Nanobody mutations against a DUF1488 domain-containing protein

The target is a DUF1488 domain-containing protein from Burkholderiales.

Target sequence: MSTEAFFHDDSGTVRFWVQLDQGHIGAMVRKETLHYRFHPQGVNDDPLATYRDHAAEIDSAVRRRVAAGSAEPILLRDGDIAPRPGAGTGR

Starting nanobody, numbered sequentially along the chain: EVQLVESGGGLVQPGGSLTLSCAASGFTFSSYVMAWYRQAPGKKRELVAYIETSGSTNYMKSVKGRFTISRDNAKNSVYLQMNSLRAEDTAVYYCAALGDTGFERYWGQGTLVTVSS

This is the structural model for those sequences.
């Protein structure tokens, strides 16, 4: 649920929960991962706002990690949200 | 058993103020991020404010400057001071404890805040 996410300052991660068919799973993503993927030229970008703006894509990456057998907590890596073939034509 | 008990909700006029309190037990309070969430009828539950173990505070944009979150680790309590209340602040407010890993979440029963003339 993107509205339930928060930024955990001490670890520098956005913490969030992704709905599955049965229940939810907790995940986190580093502010640097969000920055380099979504705001590489930005200054003072807000990691929580960035997560909320891209929640559909980021939550899908968590679901792919779950499908591949990863267990809670899901720490997204840079490669989990890298541009995919054909996705980079979006604006 | 983890318990979070909210209090302080009620009916208040626009422009008014309320203080919400949450008393916690059953976990190491000082090790948890404490948060207030709210849910208006027919809407998704949304984060309002949170206070980290370090004391750092964060607010959603619509409440920043009007609401203040604070904690008292000696009393195992977290507070939400709500000033300049508006009709859109009407919701059930929930206290939440977010584990030091960020994934276990404990919820209170909620306290209703109604802002109406």
């Amino acid at each position: 649920m993107s509205t339930e996410a928060f930024f955990h300052d001490d670890s520098g991660t956005v913490r969030f929960w992704v709905q599955l068919d049965q229940g939810h799973i907790g995940a986190m993503v580093r502010k640097e991962t969000l920055h380099y993927r979504f705001h590489p030229q930005g200054v003072n970008d807000d990691p929580l706002a960035t997560y909320r703006d891209h929640a559909a894509e980021i939550d899908s990456a968590v679901r792919r990690r779950v499908a591949a057998g990863s267990a809670e907590p899901i720490l997204l890596r840079d490669g989990d949200i890298a541009p995919r073939p054909g996705a980079g034509t979006g604006r | 058993e983890v318990q979070l008990v909210e209090s302080g909700g009620g009916l208040v006029q626009p422009g008014g103020s309320l203080t919400l309190s949450c008393a916690a037990s059953g976990f190491t309070f000082s090790s948890y991020v404490m948060a207030w969430y709210r849910q208006a009828p027919g809407k998704k539950r949304e984060l309002v404010a949170y206070i980290e173990t370090s004391g750092s505070t964060n607010y959603m944009k619509s409440v920043k400057g009007r609401f203040t979150i604070s904690r008292d680790n000696a009393k195992n309590s977290v507070y939400l001071q709500m000033n300049s209340l508006r009709a859109e602040d009407t919701a059930v407010y929930y206290c939440a404890a977010l584990g030091d890993t960020g994934f276990e979440r404990y919820w209170g029963q909620g306290t209703l805040v109604t802002v109406s003339s």

All structures and effects on binding described here are computed, not measured.

1. Q: With the starting nanobody as the reference, what do glutamate in place of Asp100 and tyrosine in place of Arg105 do in CDR3? A: They are expected to reduce affinity sharply. Arg105 forms a salt bridge with target Glu4 and rests against target Trp17, while Asp100 only grazes the target. The variant has no reliable binding pose, and neither mutation can be blamed alone.

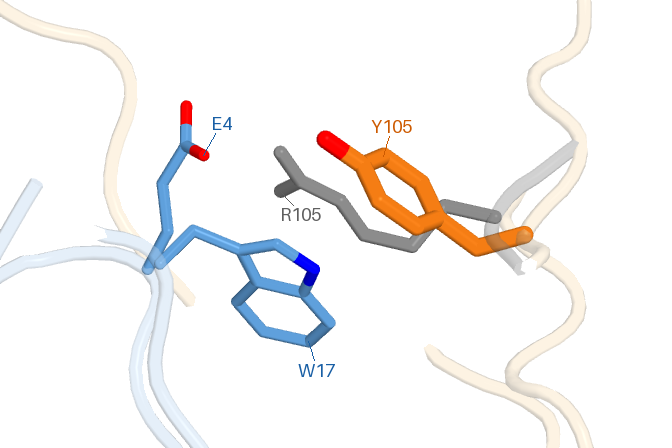
Tyrosine (orange) in place of Arg105 (gray), overlaid on the reference pose, with target Glu4 and Trp17 (blue). Dashes in these pictures mark polar contacts in a single prediction; a bond that most other predictions lack is treated as absent in the text.

2. Q: What about valine in place of Arg105, on its own? A: This is a far poorer predicted binder, with no dependable pose. Short, neutral valine cannot form the salt bridge to target Glu4, which probably contributes to the loss.

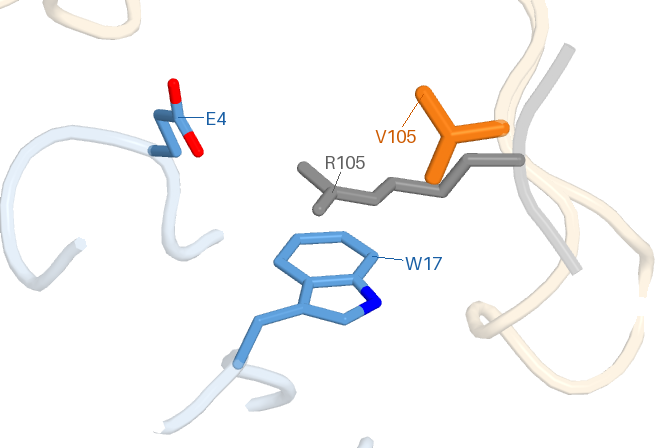
Valine in place of Arg105, beside target Glu4 and Trp17.

3. Q: How does arginine in place of Thr101, in CDR3, fare? A: Predicted affinity is essentially unchanged, so the reference stays. Threonine only brushes target Arg15 and the new arginine finds no lasting partner, suggesting that this side chain contributes little.

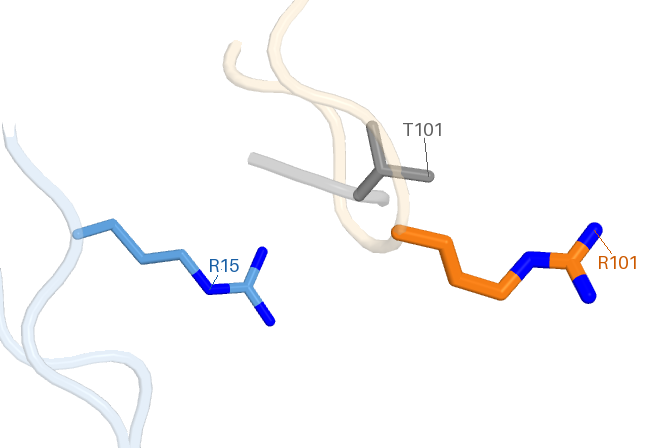
Arginine in place of Thr101, near target Arg15.

4. Q: What follows from proline in place of Leu98 and methionine in place of Phe103, both in CDR3? A: A large reduction in affinity is expected. Leu98 lies against target Phe6, and Phe103 covers target Arg15, Gly26, Ala27, Met28 and Pro73. The variant cannot be placed reliably. Proline may distort the loop and methionine lacks the flat ring, but their effects are not separated here.

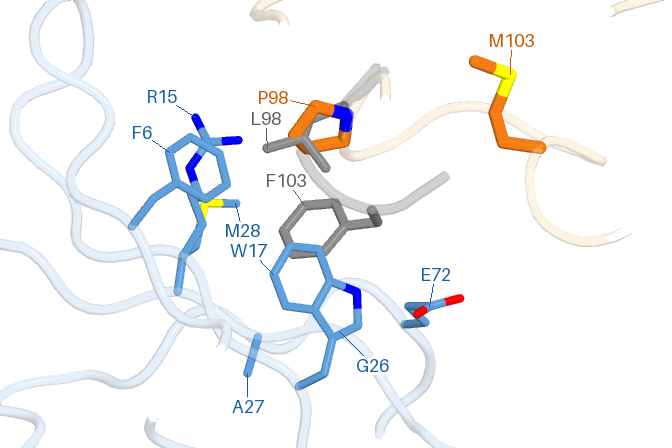
Proline and methionine in place of Leu98 and Phe103, overlaid on the reference pose, near target Phe6, Arg15 and Trp17.

5. Q: What about threonine in place of both Glu52 in CDR2 and Gly102 in CDR3? A: The result is a comparable predicted binder, and the pair is not kept. Glu52 hydrogen-bonds to the backbone of target Asp9 but sits near the negative charges of target Asp9 and Asp10. Thr52 sheds both bond and repulsion, possibly an even trade, while Thr102 just reaches target Glu72.

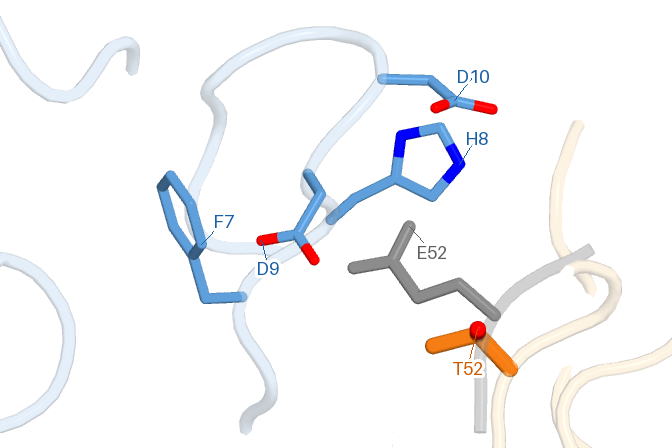
Threonine in place of Glu52, with target Phe7, His8, Asp9 and Asp10.

6. Q: How does lysine in place of Glu52 compare? A: It makes a poorer predicted binder. A positive charge might seem to suit target Asp9 and Asp10, yet no convincing pose emerges. Charge matching alone appears a poor guide here.

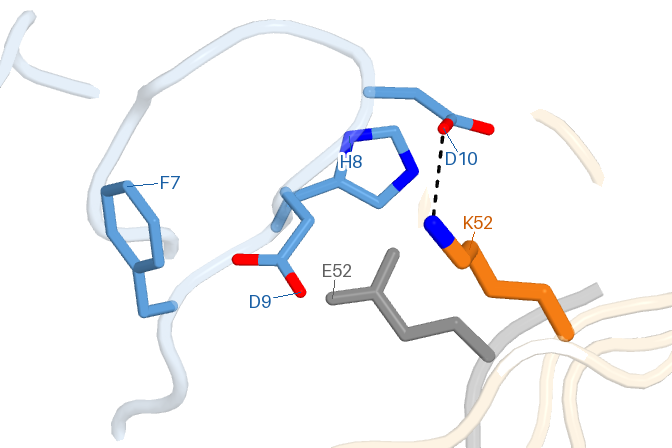
Lysine in place of Glu52, near target Asp9 and Asp10.

7. Q: What happens with arginine in place of Tyr50 in CDR2, plus glutamate in place of Asp100? A: Together they are expected to reduce affinity greatly. Tyr50 lies against target Phe6 and Phe7 and hydrogen-bonds to the latter's backbone. The variant has no trustworthy pose. Arginine may suit this aromatic patch badly, though Glu100 could also contribute.

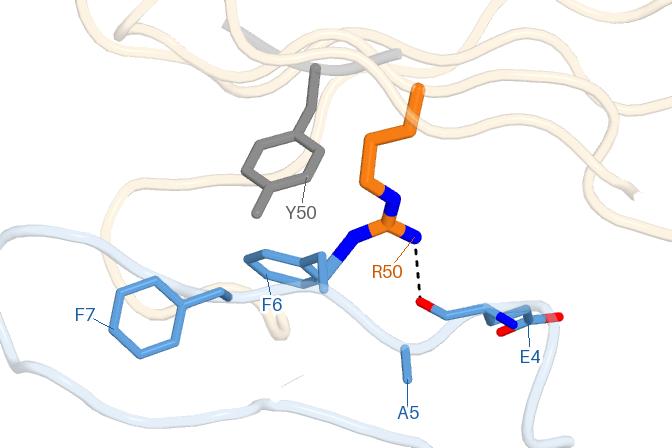
Arginine in place of Tyr50, with target Glu4, Ala5, Phe6 and Phe7.

8. Q: And valine in place of Phe103? A: It is a much poorer predicted binder, again without a reliable pose. Valine is hydrophobic too, but probably too small to span the target surface between Arg15, Gly26 and Pro73.

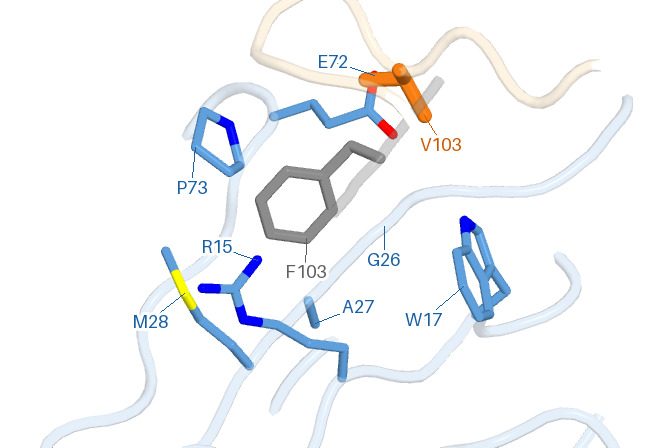
Valine in place of Phe103, overlaid on the reference pose, near target Arg15, Gly26, Ala27 and Pro73.

9. Q: What does aspartate in place of Glu104, in CDR3, do? A: It is expected to enhance affinity, and this variant becomes the reference. Neither side chain holds a steady contact with the target, so the effect is probably indirect. New hydrogen bonds join binder Ser54 to target Asp10, and the backbone of binder Phe103 to target Trp17.

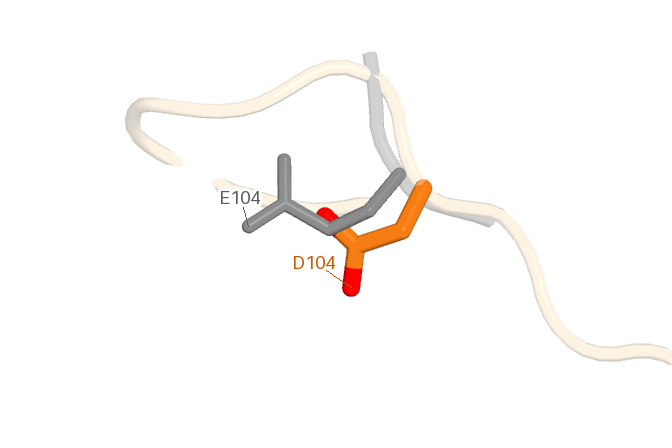
Aspartate in place of Glu104, with no target residue near enough to show.

10. Q: With Asp104 present, how does threonine in place of Glu52 fare alone? A: It gives a poorer predicted binder. Glu52 now lies against target His8 and Asp9 and bonds to the backbones of target Asp9 and Asp10, whereas threonine only skims Asp9. Both hydrogen bonds gained in trial 9 also vanish, and in this background nothing seems to compensate.

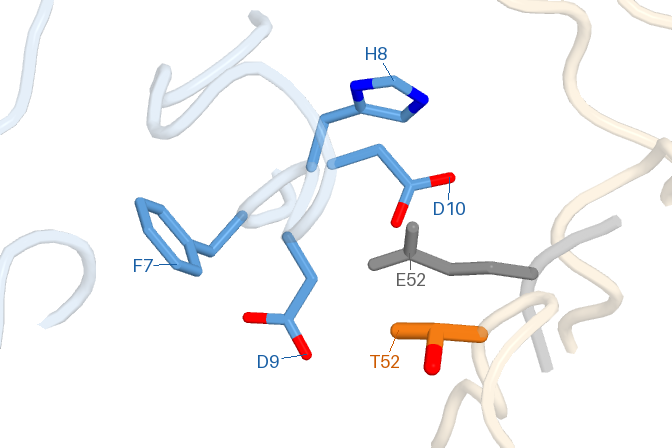
Threonine in place of Glu52, beside target His8, Asp9 and Asp10.

11. Q: What about glutamine in place of Arg105? A: It is expected to reduce affinity steeply, and no dependable pose is found. Glutamine is fairly long and polar but uncharged, which supports the idea that target Glu4 needs a positive partner.

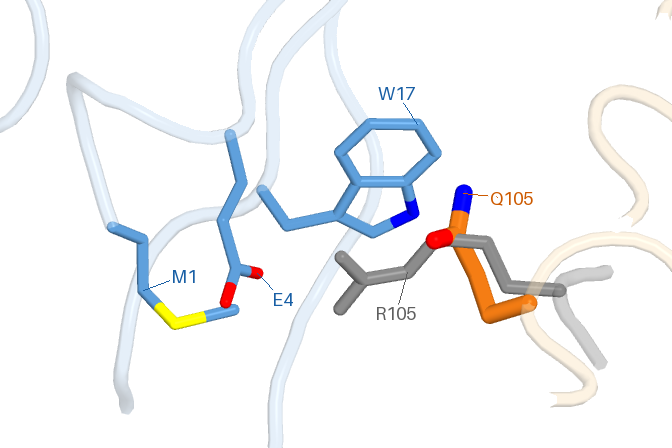
Glutamine in place of Arg105, overlaid on the reference pose, with target Met1, Glu4 and Trp17.

12. Q: What does threonine in place of both Glu52 and Gly102 do alongside Asp104? A: This is a far better predicted binder and becomes the reference. Thr52 only brushes target Phe7 and Asp9, and Thr102 has no steady contact. Elsewhere, binder Val33 meets target Phe6, Tyr50 reaches target Leu48, and Ser56 hydrogen-bonds to target Asp9. Framework Arg45 and Leu47 release target Thr3, and Leu47 leaves target Phe6. Comparison with trials 5 and 10 suggests that, with Thr52 present, the gain needs both Thr102 and Asp104, perhaps because they reshape CDR3 together.

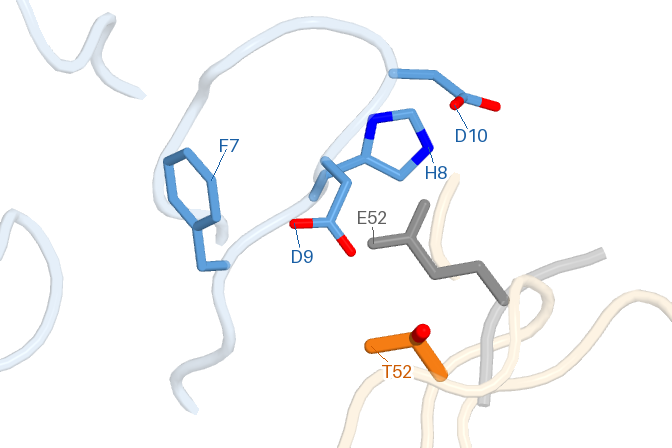
Threonine in place of Glu52, alongside target Phe7 through Asp10.

13. Q: How does isoleucine in place of Val33, in CDR1, compare? A: It is a far poorer predicted binder. Isoleucine keeps target Phe6 and adds His8, but the binder's contacts from Tyr50 to target Leu48, Ser56 to target Asp9 and Leu98 to target Glu4 disappear. The framework bonds to target Thr3 return, so the extra bulk may nudge the nanobody toward its earlier seating.

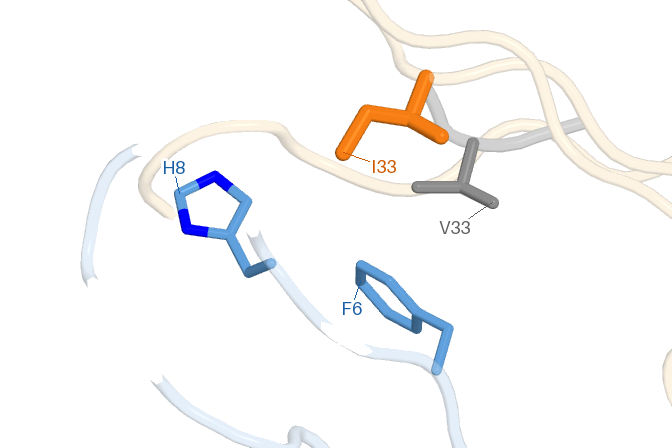
Isoleucine in place of Val33, with target Phe6 and His8.

14. Q: What comes of serine in place of Asp100 and tyrosine in place of Asp104? A: The pair is expected to reduce affinity markedly. In the reference, Asp100 lies against target Phe6 and His8 and hydrogen-bonds to His8. Serine retains only a backbone bond to target Arg15, and Tyr104 finds no lasting partner. The pose shifts, undoing the contacts gained in trial 12, and either mutation could be responsible.

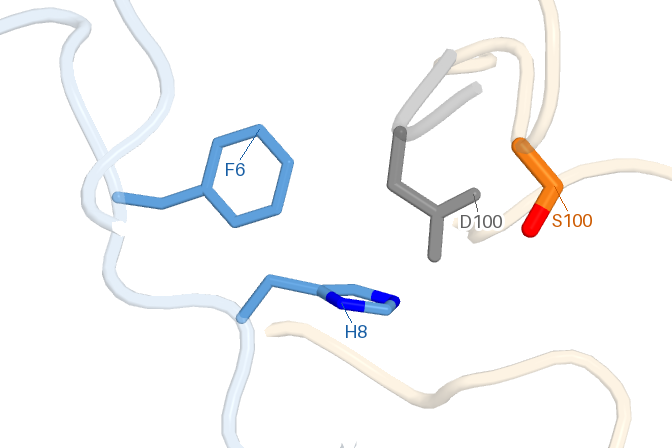
Serine in place of Asp100, with target Phe6 and His8.

15. Q: What about asparagine in place of Leu98? A: The variant is a much poorer predicted binder. Leucine nestles against target Glu4, Phe6 and Trp17, of which asparagine keeps only Phe6. It adds a hydrogen bond to target Arg15, but binder Phe103 loses its bond to target Trp17. A polar amide seems a weak substitute for hydrophobic packing between two rings.

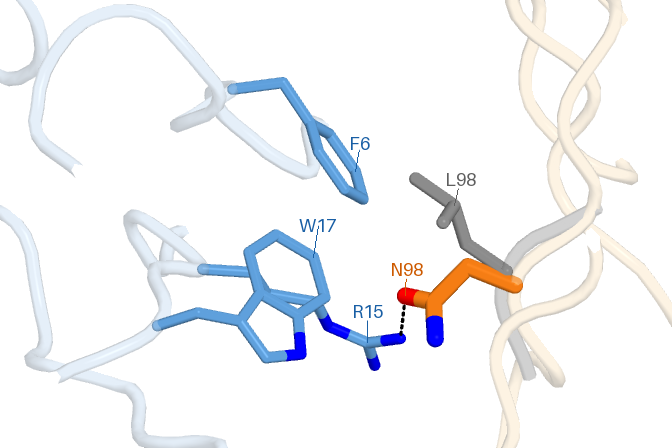
Asparagine in place of Leu98, with the reference overlaid on the new pose, near target Phe6, Arg15 and Trp17.

16. Q: How does tryptophan in place of Arg105 fare? A: It is expected to reduce affinity severely. Arginine here lies along target Glu4, Trp17 and His24 while keeping its salt bridge, and the variant has no reliable pose. Aromatic bulk apparently cannot replace a flexible, charged side chain.

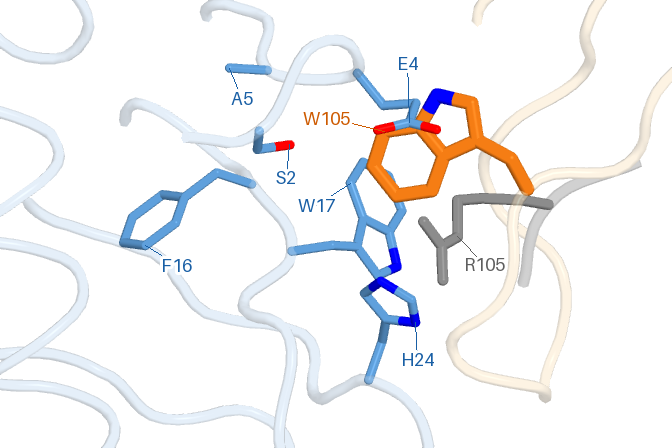
Tryptophan in place of Arg105, overlaid on the reference pose, near target Glu4, Trp17 and His24.

The best design overall comes from trial 12 and is a far better predicted binder than the start. It carries threonine in place of Glu52 and Gly102, and aspartate in place of Glu104.

Final sequence: EVQLVESGGGLVQPGGSLTLSCAASGFTFSSYVMAWYRQAPGKKRELVAYITTSGSTNYMKSVKGRFTISRDNAKNSVYLQMNSLRAEDTAVYYCAALGDTTFDRYWGQGTLVTVSS

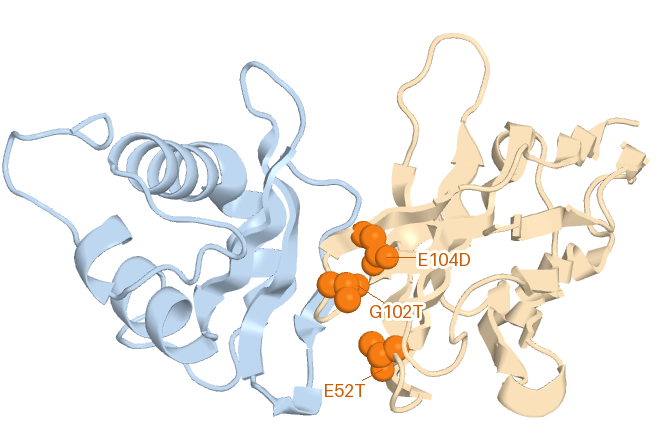
The final complex, with the target pale blue, the binder pale orange and the mutated side chains as orange spheres.

Against this target, the predictions favor a binder anchored by CDR3: positive Arg105 for target Glu4, hydrophobic Leu98 against target Phe6 and Trp17, and aromatic Phe103 across target Arg15, Trp17, Gly26, Ala27 and Pro73. Compact Val33 and aromatic Tyr50 also meet target Phe6, while binder Tyr37, Ser56 and Asp100 hydrogen-bond to target Thr3, Asp9 and His8, respectively. The binder's Thr52, Thr102 and Asp104 are favored as a set, despite making little direct contact.

The predictions argue against a neutral residue at binder position 105, a small one at 103, a polar one at 98, extra bulk at 33 and lysine at 52. A new local contact is worth little if it costs several others across the interface.